# Antibody Fv variants against N-acetylglutamate synthase

Target, N-acetylglutamate synthase from Actinomycetes: MARSLDGLVLVPVADQAPGQVGTRTRFTYHEKDGEIWAGYAGGDVVRGHLVGTREGDRLDFRYVQLKRDGTTSSGHCVSTVVELPDGRVRLEESWEWESQPGSGTSVVEQVTEHDS

Starting Fv, numbered sequentially along each chain: VH: QVQLVQSGAEVKKPGSSVKVSCKASGYTFSTYDMHWVRQAPGQGLEWMGEIIIDLDITDYNQRFKGRVTITADESTSTAYMELSSLRSEDTAVYYCARTGSIFSRYLEIWGQGTLVTVSS VL: DIVMTQTPLSLSVTPGQPASISCRSSQSLLYSNGNTYLHWYLQKPGQSPQLLIYEASNRASGVPDRFSGSGSGTDFTLKISRVEAEDVGVYYCMQMWDEPVTFGQGTKLEIK

Here is the predicted structure of the unmutated complex.
Amino acid sequence: MARSLDGLVLVPVADQAPGQVGTRTRFTYHEKDGEIWAGYAGGDVVRGHLVGTREGDRLDFRYVQLKRDGTTSSGHCVSTVVELPDGRVRLEESWEWESQPGSGTSVVEQVTEHDS
Amino acid sequence: QVQLVQSGAEVKKPGSSVKVSCKASGYTFSTYDMHWVRQAPGQGLEWMGEIIIDLDITDYNQRFKGRVTITADESTSTAYMELSSLRSEDTAVYYCARTGSIFSRYLEIWGQGTLVTVSS
Amino acid sequence: DIVMTQTPLSLSVTPGQPASISCRSSQSLLYSNGNTYLHWYLQKPGQSPQLLIYEASNRASGVPDRFSGSGSGTDFTLKISRVEAEDVGVYYCMQMWDEPVTFGQGTKLEIK
């Protein structure tokens, strides 16, 4: 099982950003006893929250977000936790909207020290 | 009366660090974003970064190359900005500034400013 | 980064006369939600910046109606219909469409 997500800050990879999420969106993940949650914001997202579970290197969570236009969106995501050669964490995400049509994939990675 | 009160002026040597505090009163501290902006003597305004306090999410101006750290302590309603590896070019007045509402993208309430002087 | 360019950088105005300050952005500041993330600040001598105009044209609370903002897209103007002695200081435009947040160079307004 790859590293704990607790306290990690992740950002979208520039060419793999989630659908309505821009490259400036930042996620602060938490993990305890197979439970995960995160807050996120940036770009078009004013406030976002996710909650879910982890089994091995598989995350299964739901998310909700408030956007700059005052609308909300929500969905379901299954992510694979990957440890990069430099020790940083990557999440390879497969998501589907529940509030609207649409699905896709995305990649978020733990920030480097220089991205702080 | 919403108010941001910053710590007092500091004189620092090159290579050291400074941590400026910004104490908020008159509103619910964690629900508004806090920004830090600096102004070198006779110069314009330069954005340093922000914190979304209730999410503990920060975003920094890359011009500082990881030298800036912004934090918040909800128990004391105080935000902090720490700038490390100080250079003479970091001599400036440092301001904290709060957004106008949780949806707004403008800086409405400003602290009084903190002069940091970096001299050899 | 979004570059903000102010003109003029300095002006000297006789009391009671109008003043006009221009701000140009390197990209549109109109967001898909219909909001324009361009704001104006005044920094009086020895003080912190204060918000004058938000979202291109809205006066902040307590700002006299002699101040007005206009413009759209990339070109914005702050006008003072009749300059008063208390209006001296440096005026900044600021964009908050995207991070990093950026300011114009400032326009110093002085009384003749």

All structures and binding outcomes here are computed predictions, and none comes from an experiment.

## VH T31S + D33E + L55I

All three original residues meet target R47: VH T31 grazes it, D33 forms a salt bridge with it, and L55 rests against it. The variant is predicted to bind more tightly and becomes the baseline.

VH S31 and E33 make no lasting target contact, while I55 settles against target G39 and Y40, and VH I57 gains target F27. Better hydrophobic packing on these strands may outweigh the lost salt bridge, though no single swap can take the credit.

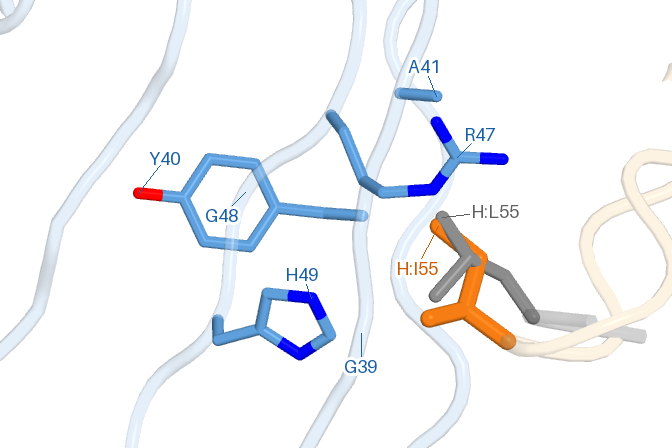
VH L55I, with the old side chain in gray, the new one in orange, and target residues including G39, Y40 and R47 in blue. Each close-up shows one of several predicted models, with close polar atoms joined by dashes; a bond that most other predictions lack is treated as absent in the text.

## VH S31L + E33D + E108L

None of these residues holds a steady target contact in the baseline. Predicted affinity falls, and the swaps are dropped.

VH D33 regains its salt bridge to target R47, L31 brushes the same arginine, and L108 stays clear of the target. Restoring that charge pair is evidently not enough, and the contacts do not explain the decline.

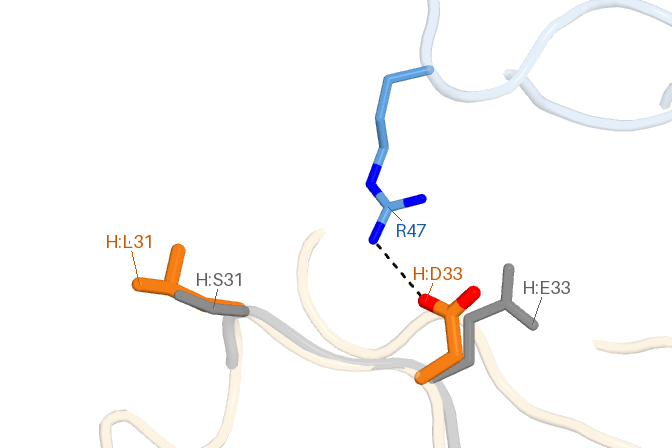
VH S31L + E33D beside target R47.

## VH Y32F + I55F + R105F

VH Y32 has no stable contact, I55 lies against target G39 and Y40, and VH R105 leans on target R68 despite their like charges. This variant is predicted to bind far more weakly, so the baseline stands.

It cannot be placed reliably on the target. Phenylalanine may be too bulky at VH 55, or losing VH R105 may be costly.

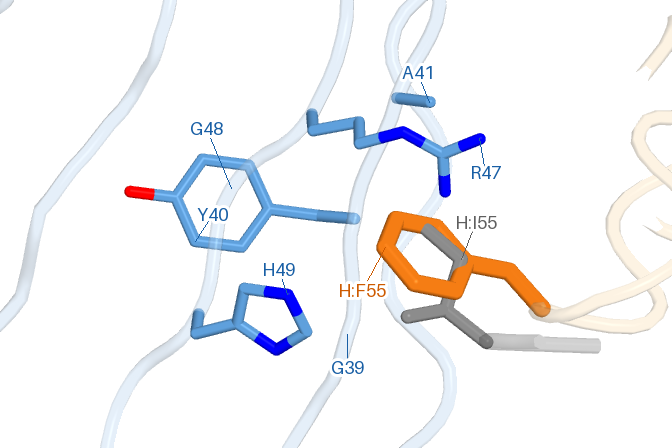
VH I55F near target G39, Y40 and R47.

## VH D56M + VH I102L + VL Y37E

VH D56 has a backbone hydrogen bond with target T28. VH I102 lightly touches target V46, R47 and L66, and VL Y37 grazes target R68. Predicted affinity falls sharply, and none of the swaps is kept.

The modelled complex is too uncertain to show new contacts or which swap does the damage.

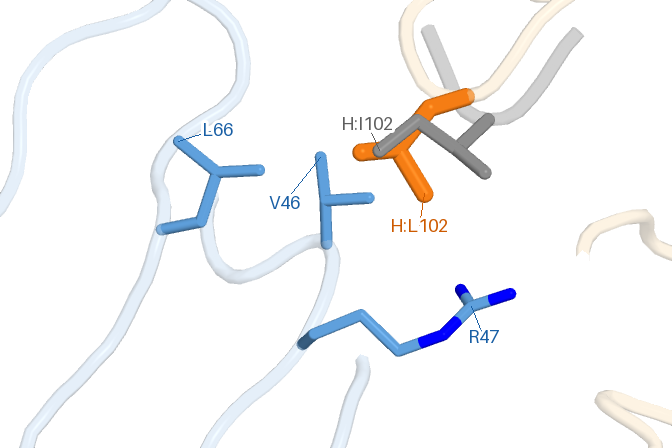
VH I102L with target V46, R47 and L66.

## VH D54Q + F103L + E108L

VH D54 forms a salt bridge with target R47, VH F103 sits against target L66 and G70, and VH E108 has no regular partner on the target. Predicted affinity rises, and all three swaps enter the baseline.

VH Q54 holds target R47 through a hydrogen bond, VH L103 contacts target V46 and L66, and VH L108 remains out of contact. Packing also appears between VH I55 and target R47, VH D59 and target R26, and VL Y37 and target R68. Leucine may fit the hydrophobic V46/L66 patch better than a ring does, although its effect is not isolated.

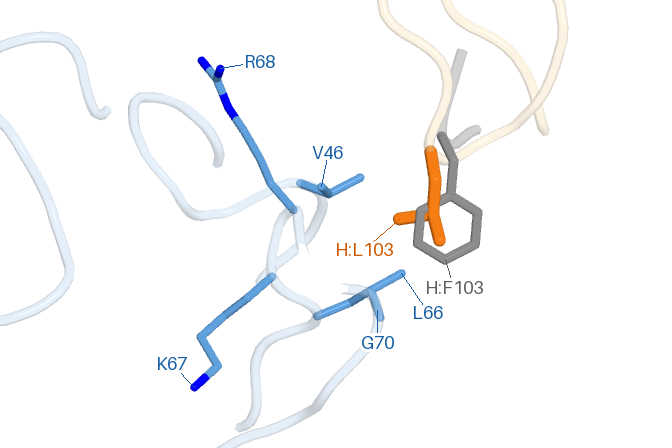
VH F103L among target V46, L66, R68 and G70.

## VH S104E

VH S104, in CDR-H3, makes no persistent contact with the target. With glutamate there, the Fv is predicted to bind more tightly, and the swap is carried forward.

VH E104 makes no steady contact either, but nearby I102 now presses against target V46, R47 and L66. The benefit therefore seems indirect, perhaps through a shift in loop shape or a better charge match to this arginine-rich surface.

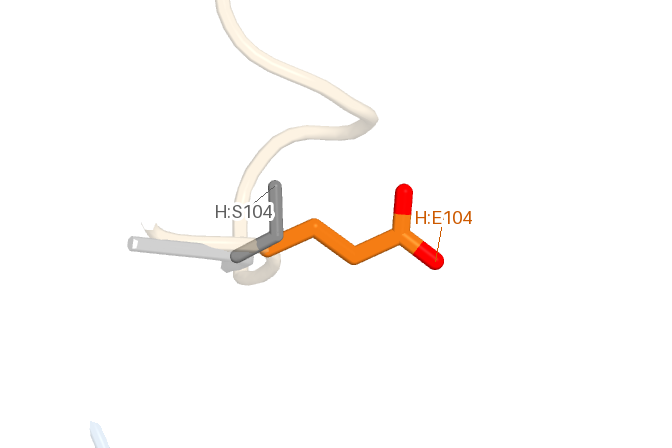
VH S104E, with no target residue near enough to draw.

## VH Q54E + I55F + L103F

VH Q54 hydrogen-bonds to target R47, VH I55 covers target G39 and Y40, and VH L103 now meets target V46, L66 and R68. The result is a large fall in predicted affinity, and the baseline is unchanged.

No dependable binding geometry emerges. Both variants with VH I55F share this fate, which suggests crowding against the target strand, though each includes other swaps.

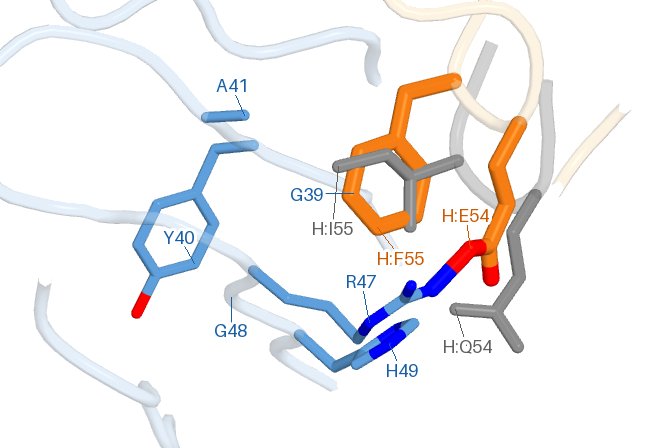
VH Q54E + I55F near target G39, Y40 and R47.

## VH R105I

VH R105 lies against target R68, putting two positive charges close together. The isoleucine variant is predicted to bind much more weakly, so arginine stays.

VH I105 still contacts target R68, but VH L103 loses its packing with target V46, as does VL Y31 with target D44. A short, branched side chain may disturb the surrounding loops, at a cost greater than any relief from repulsion.

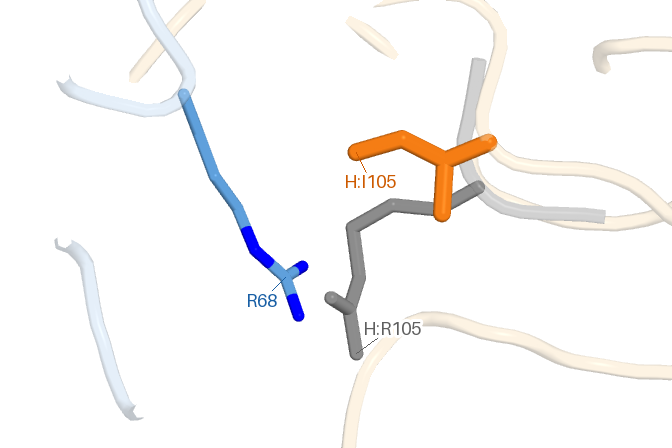
VH R105I next to target R68.

## VH I55L + VH L103F + VL E99K

VH I55 contacts target G39 and Y40, VH L103 contacts target V46, L66 and R68, and VL E99 just reaches target R24. Predicted affinity drops steeply, and the variant is set aside.

Its position on the target is unresolved. Both VH swaps undo parts of earlier gains, and the new lysine may be repelled by target R24, but these effects cannot be separated.

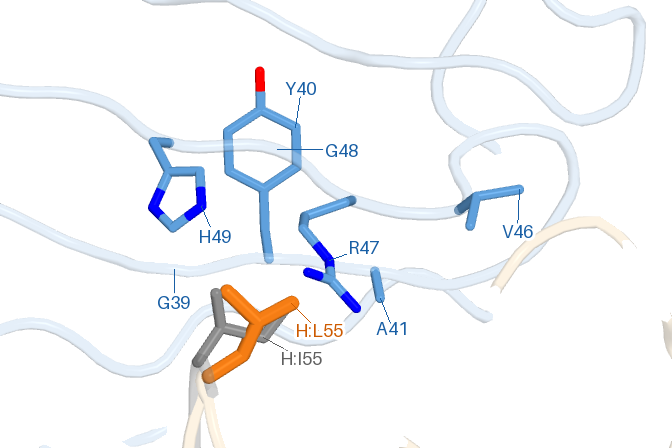
VH I55L alongside target G39, Y40 and R47.

## VH S30M + VH Q54S + VL Y37M

VH S30 skims target R47, VH Q54 hydrogen-bonds to it, and VL Y37 rests on target R68. This combination is predicted to bind far more weakly and is not adopted.

Neither methionine finds a lasting contact, VH S54 only brushes target R47, and VH R105 loses its packing against target R68. Serine is probably too short for the hydrogen bond, while removing the tyrosine ring may leave target R68 less supported.

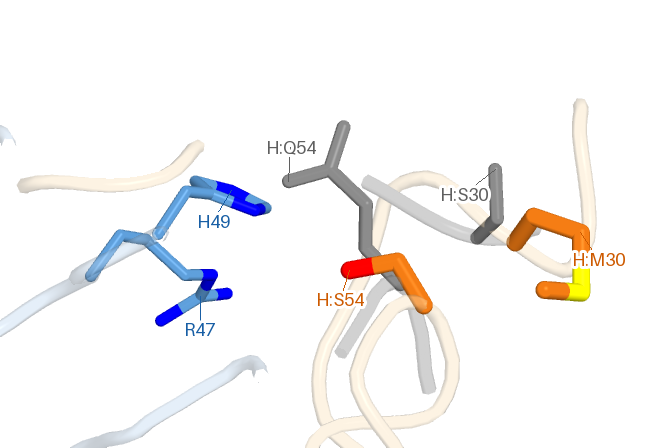
VH S30M + Q54S with target R47 and H49.

## VH L103W

VH L103 nestles against target V46, L66 and R68. With tryptophan, predicted affinity falls a long way, and leucine is retained.

VH W103 touches target L66, R68 and G70 but not V46, and VH I102 loses its packing with target V46, R47 and L66. The large ring likely pries its neighbour off the hydrophobic patch.

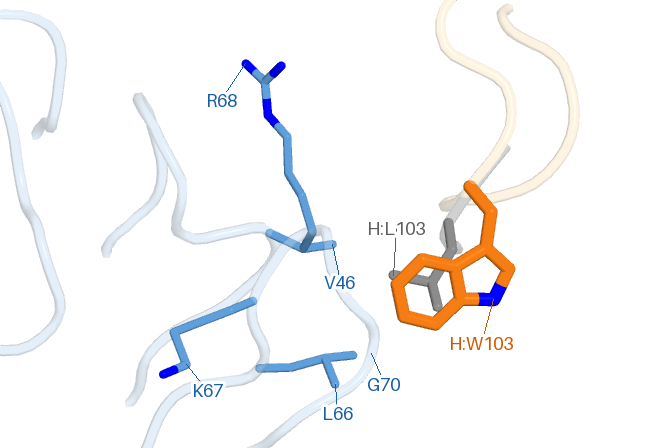
VH L103W beside target V46, L66, R68 and G70.

## VH S31D + VH Q54K + VL P100D

In this baseline, target R47 has a backbone hydrogen bond with VH S31 as well as its bond to VH Q54. VL P100 grazes target R24. The variant is predicted to bind much more weakly and is discarded.

Its new contacts cannot be read with confidence. Lysine at VH 54 would put a positive charge beside target R47, which is one plausible cause.

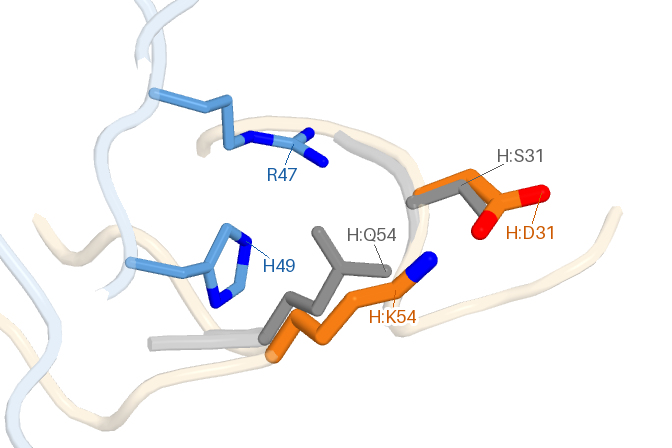
VH S31D + Q54K near target R47 and H49, with the variant overlaid on the earlier design's pose.

## VH Y32W + VH I102Y + VL Y31D

VH Y32 makes glancing contact with target R47, and VH I102 lies across target V46, R47 and L66. VL Y31 hydrogen-bonds to target D44 and sits against both D44 and R68. Predicted affinity falls heavily, leaving the baseline in place.

The prediction gives no trustworthy arrangement. Aspartate at VL 31 could repel target D44, and tyrosine may be too large at VH 102.

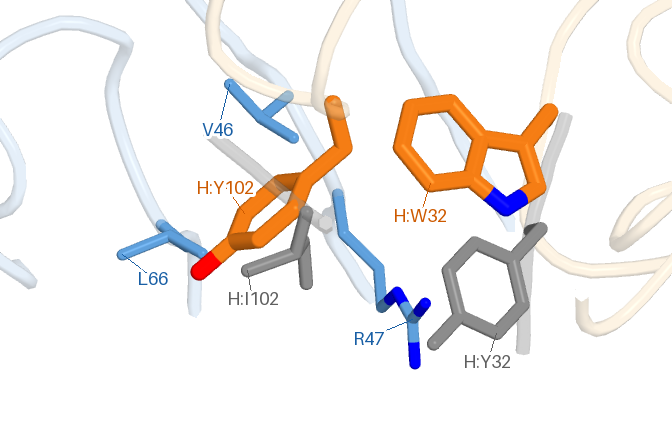
VH Y32W + I102Y with target V46, R47 and L66.

## VH S30I + VH I102L + VL Y37D

VH S30 lightly meets target R47, VH I102 spans target V46, R47 and L66, and VL Y37 supports target R68. The Fv is predicted to bind far more weakly, and the swaps are left out.

VL D37 gains a salt bridge to target R68, VH I30 has no steady contact, and VH L102 keeps target V46 and L66 but not R47. VH L103 shifts from target V46 to G70, and VL Y31 loses its packing with target D44. The new charge pair apparently cannot make up for the disturbed packing.

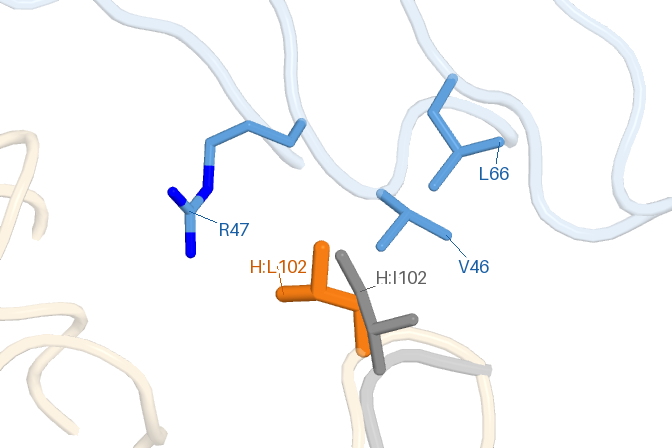
VH I102L against target V46, R47 and L66.

## VH T31S + D33E + D54Q + L55I + F103L + S104E + E108L

The best design overall is the baseline reached with VH S104E: VH: QVQLVQSGAEVKKPGSSVKVSCKASGYTFSSYEMHWVRQAPGQGLEWMGEIIIQIDITDYNQRFKGRVTITADESTSTAYMELSSLRSEDTAVYYCARTGSILERYLLIWGQGTLVTVSS VL: DIVMTQTPLSLSVTPGQPASISCRSSQSLLYSNGNTYLHWYLQKPGQSPQLLIYEASNRASGVPDRFSGSGSGTDFTLKISRVEAEDVGVYYCMQMWDEPVTFGQGTKLEIK

It is predicted to bind far more tightly than the starting Fv, with a confidently modelled interface and an unchanged VL.

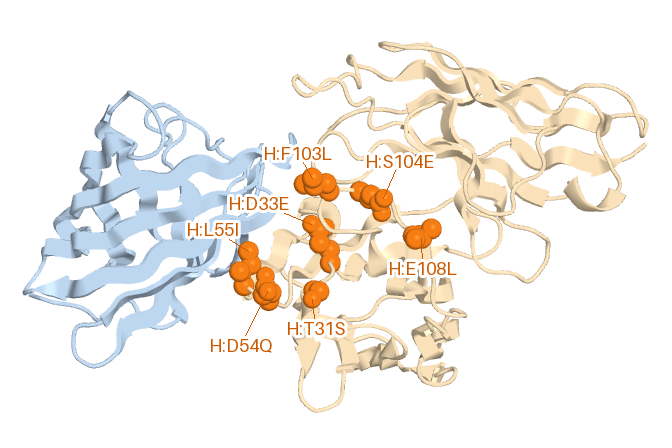
The final complex, with the target in pale blue, the Fv in pale orange, and side chains that differ from the start as orange spheres.

## What the target wants

The predictions favor medium-sized aliphatic side chains on the target's strands: VH I55 and I57 at target G39 and Y40, and VH I102 and L103 at target V46 and L66. Glutamate at VH 104 appears to help indirectly.

In the best model, target R47 takes hydrogen bonds from VH S31 and Q54 and packing from VH I52 and I102. Target R68 is surrounded by VH L103 and R105 and by VL Y31, N33, Y37 and W97. Backbone hydrogen bonds from VH D56 and T58 to target T28 and R26 persist from the start, as does the salt bridge from VH D59 to target R24.

The clearest swaps to avoid are VH L103W and R105I, each tested alone. Combined swaps also argue, less firmly, against rings at VH 55 and 102, replacing VH Q54, and removing VL Y31 or Y37. Overall, the predictions favor preserving close packing over adding salt bridges to the target's arginines.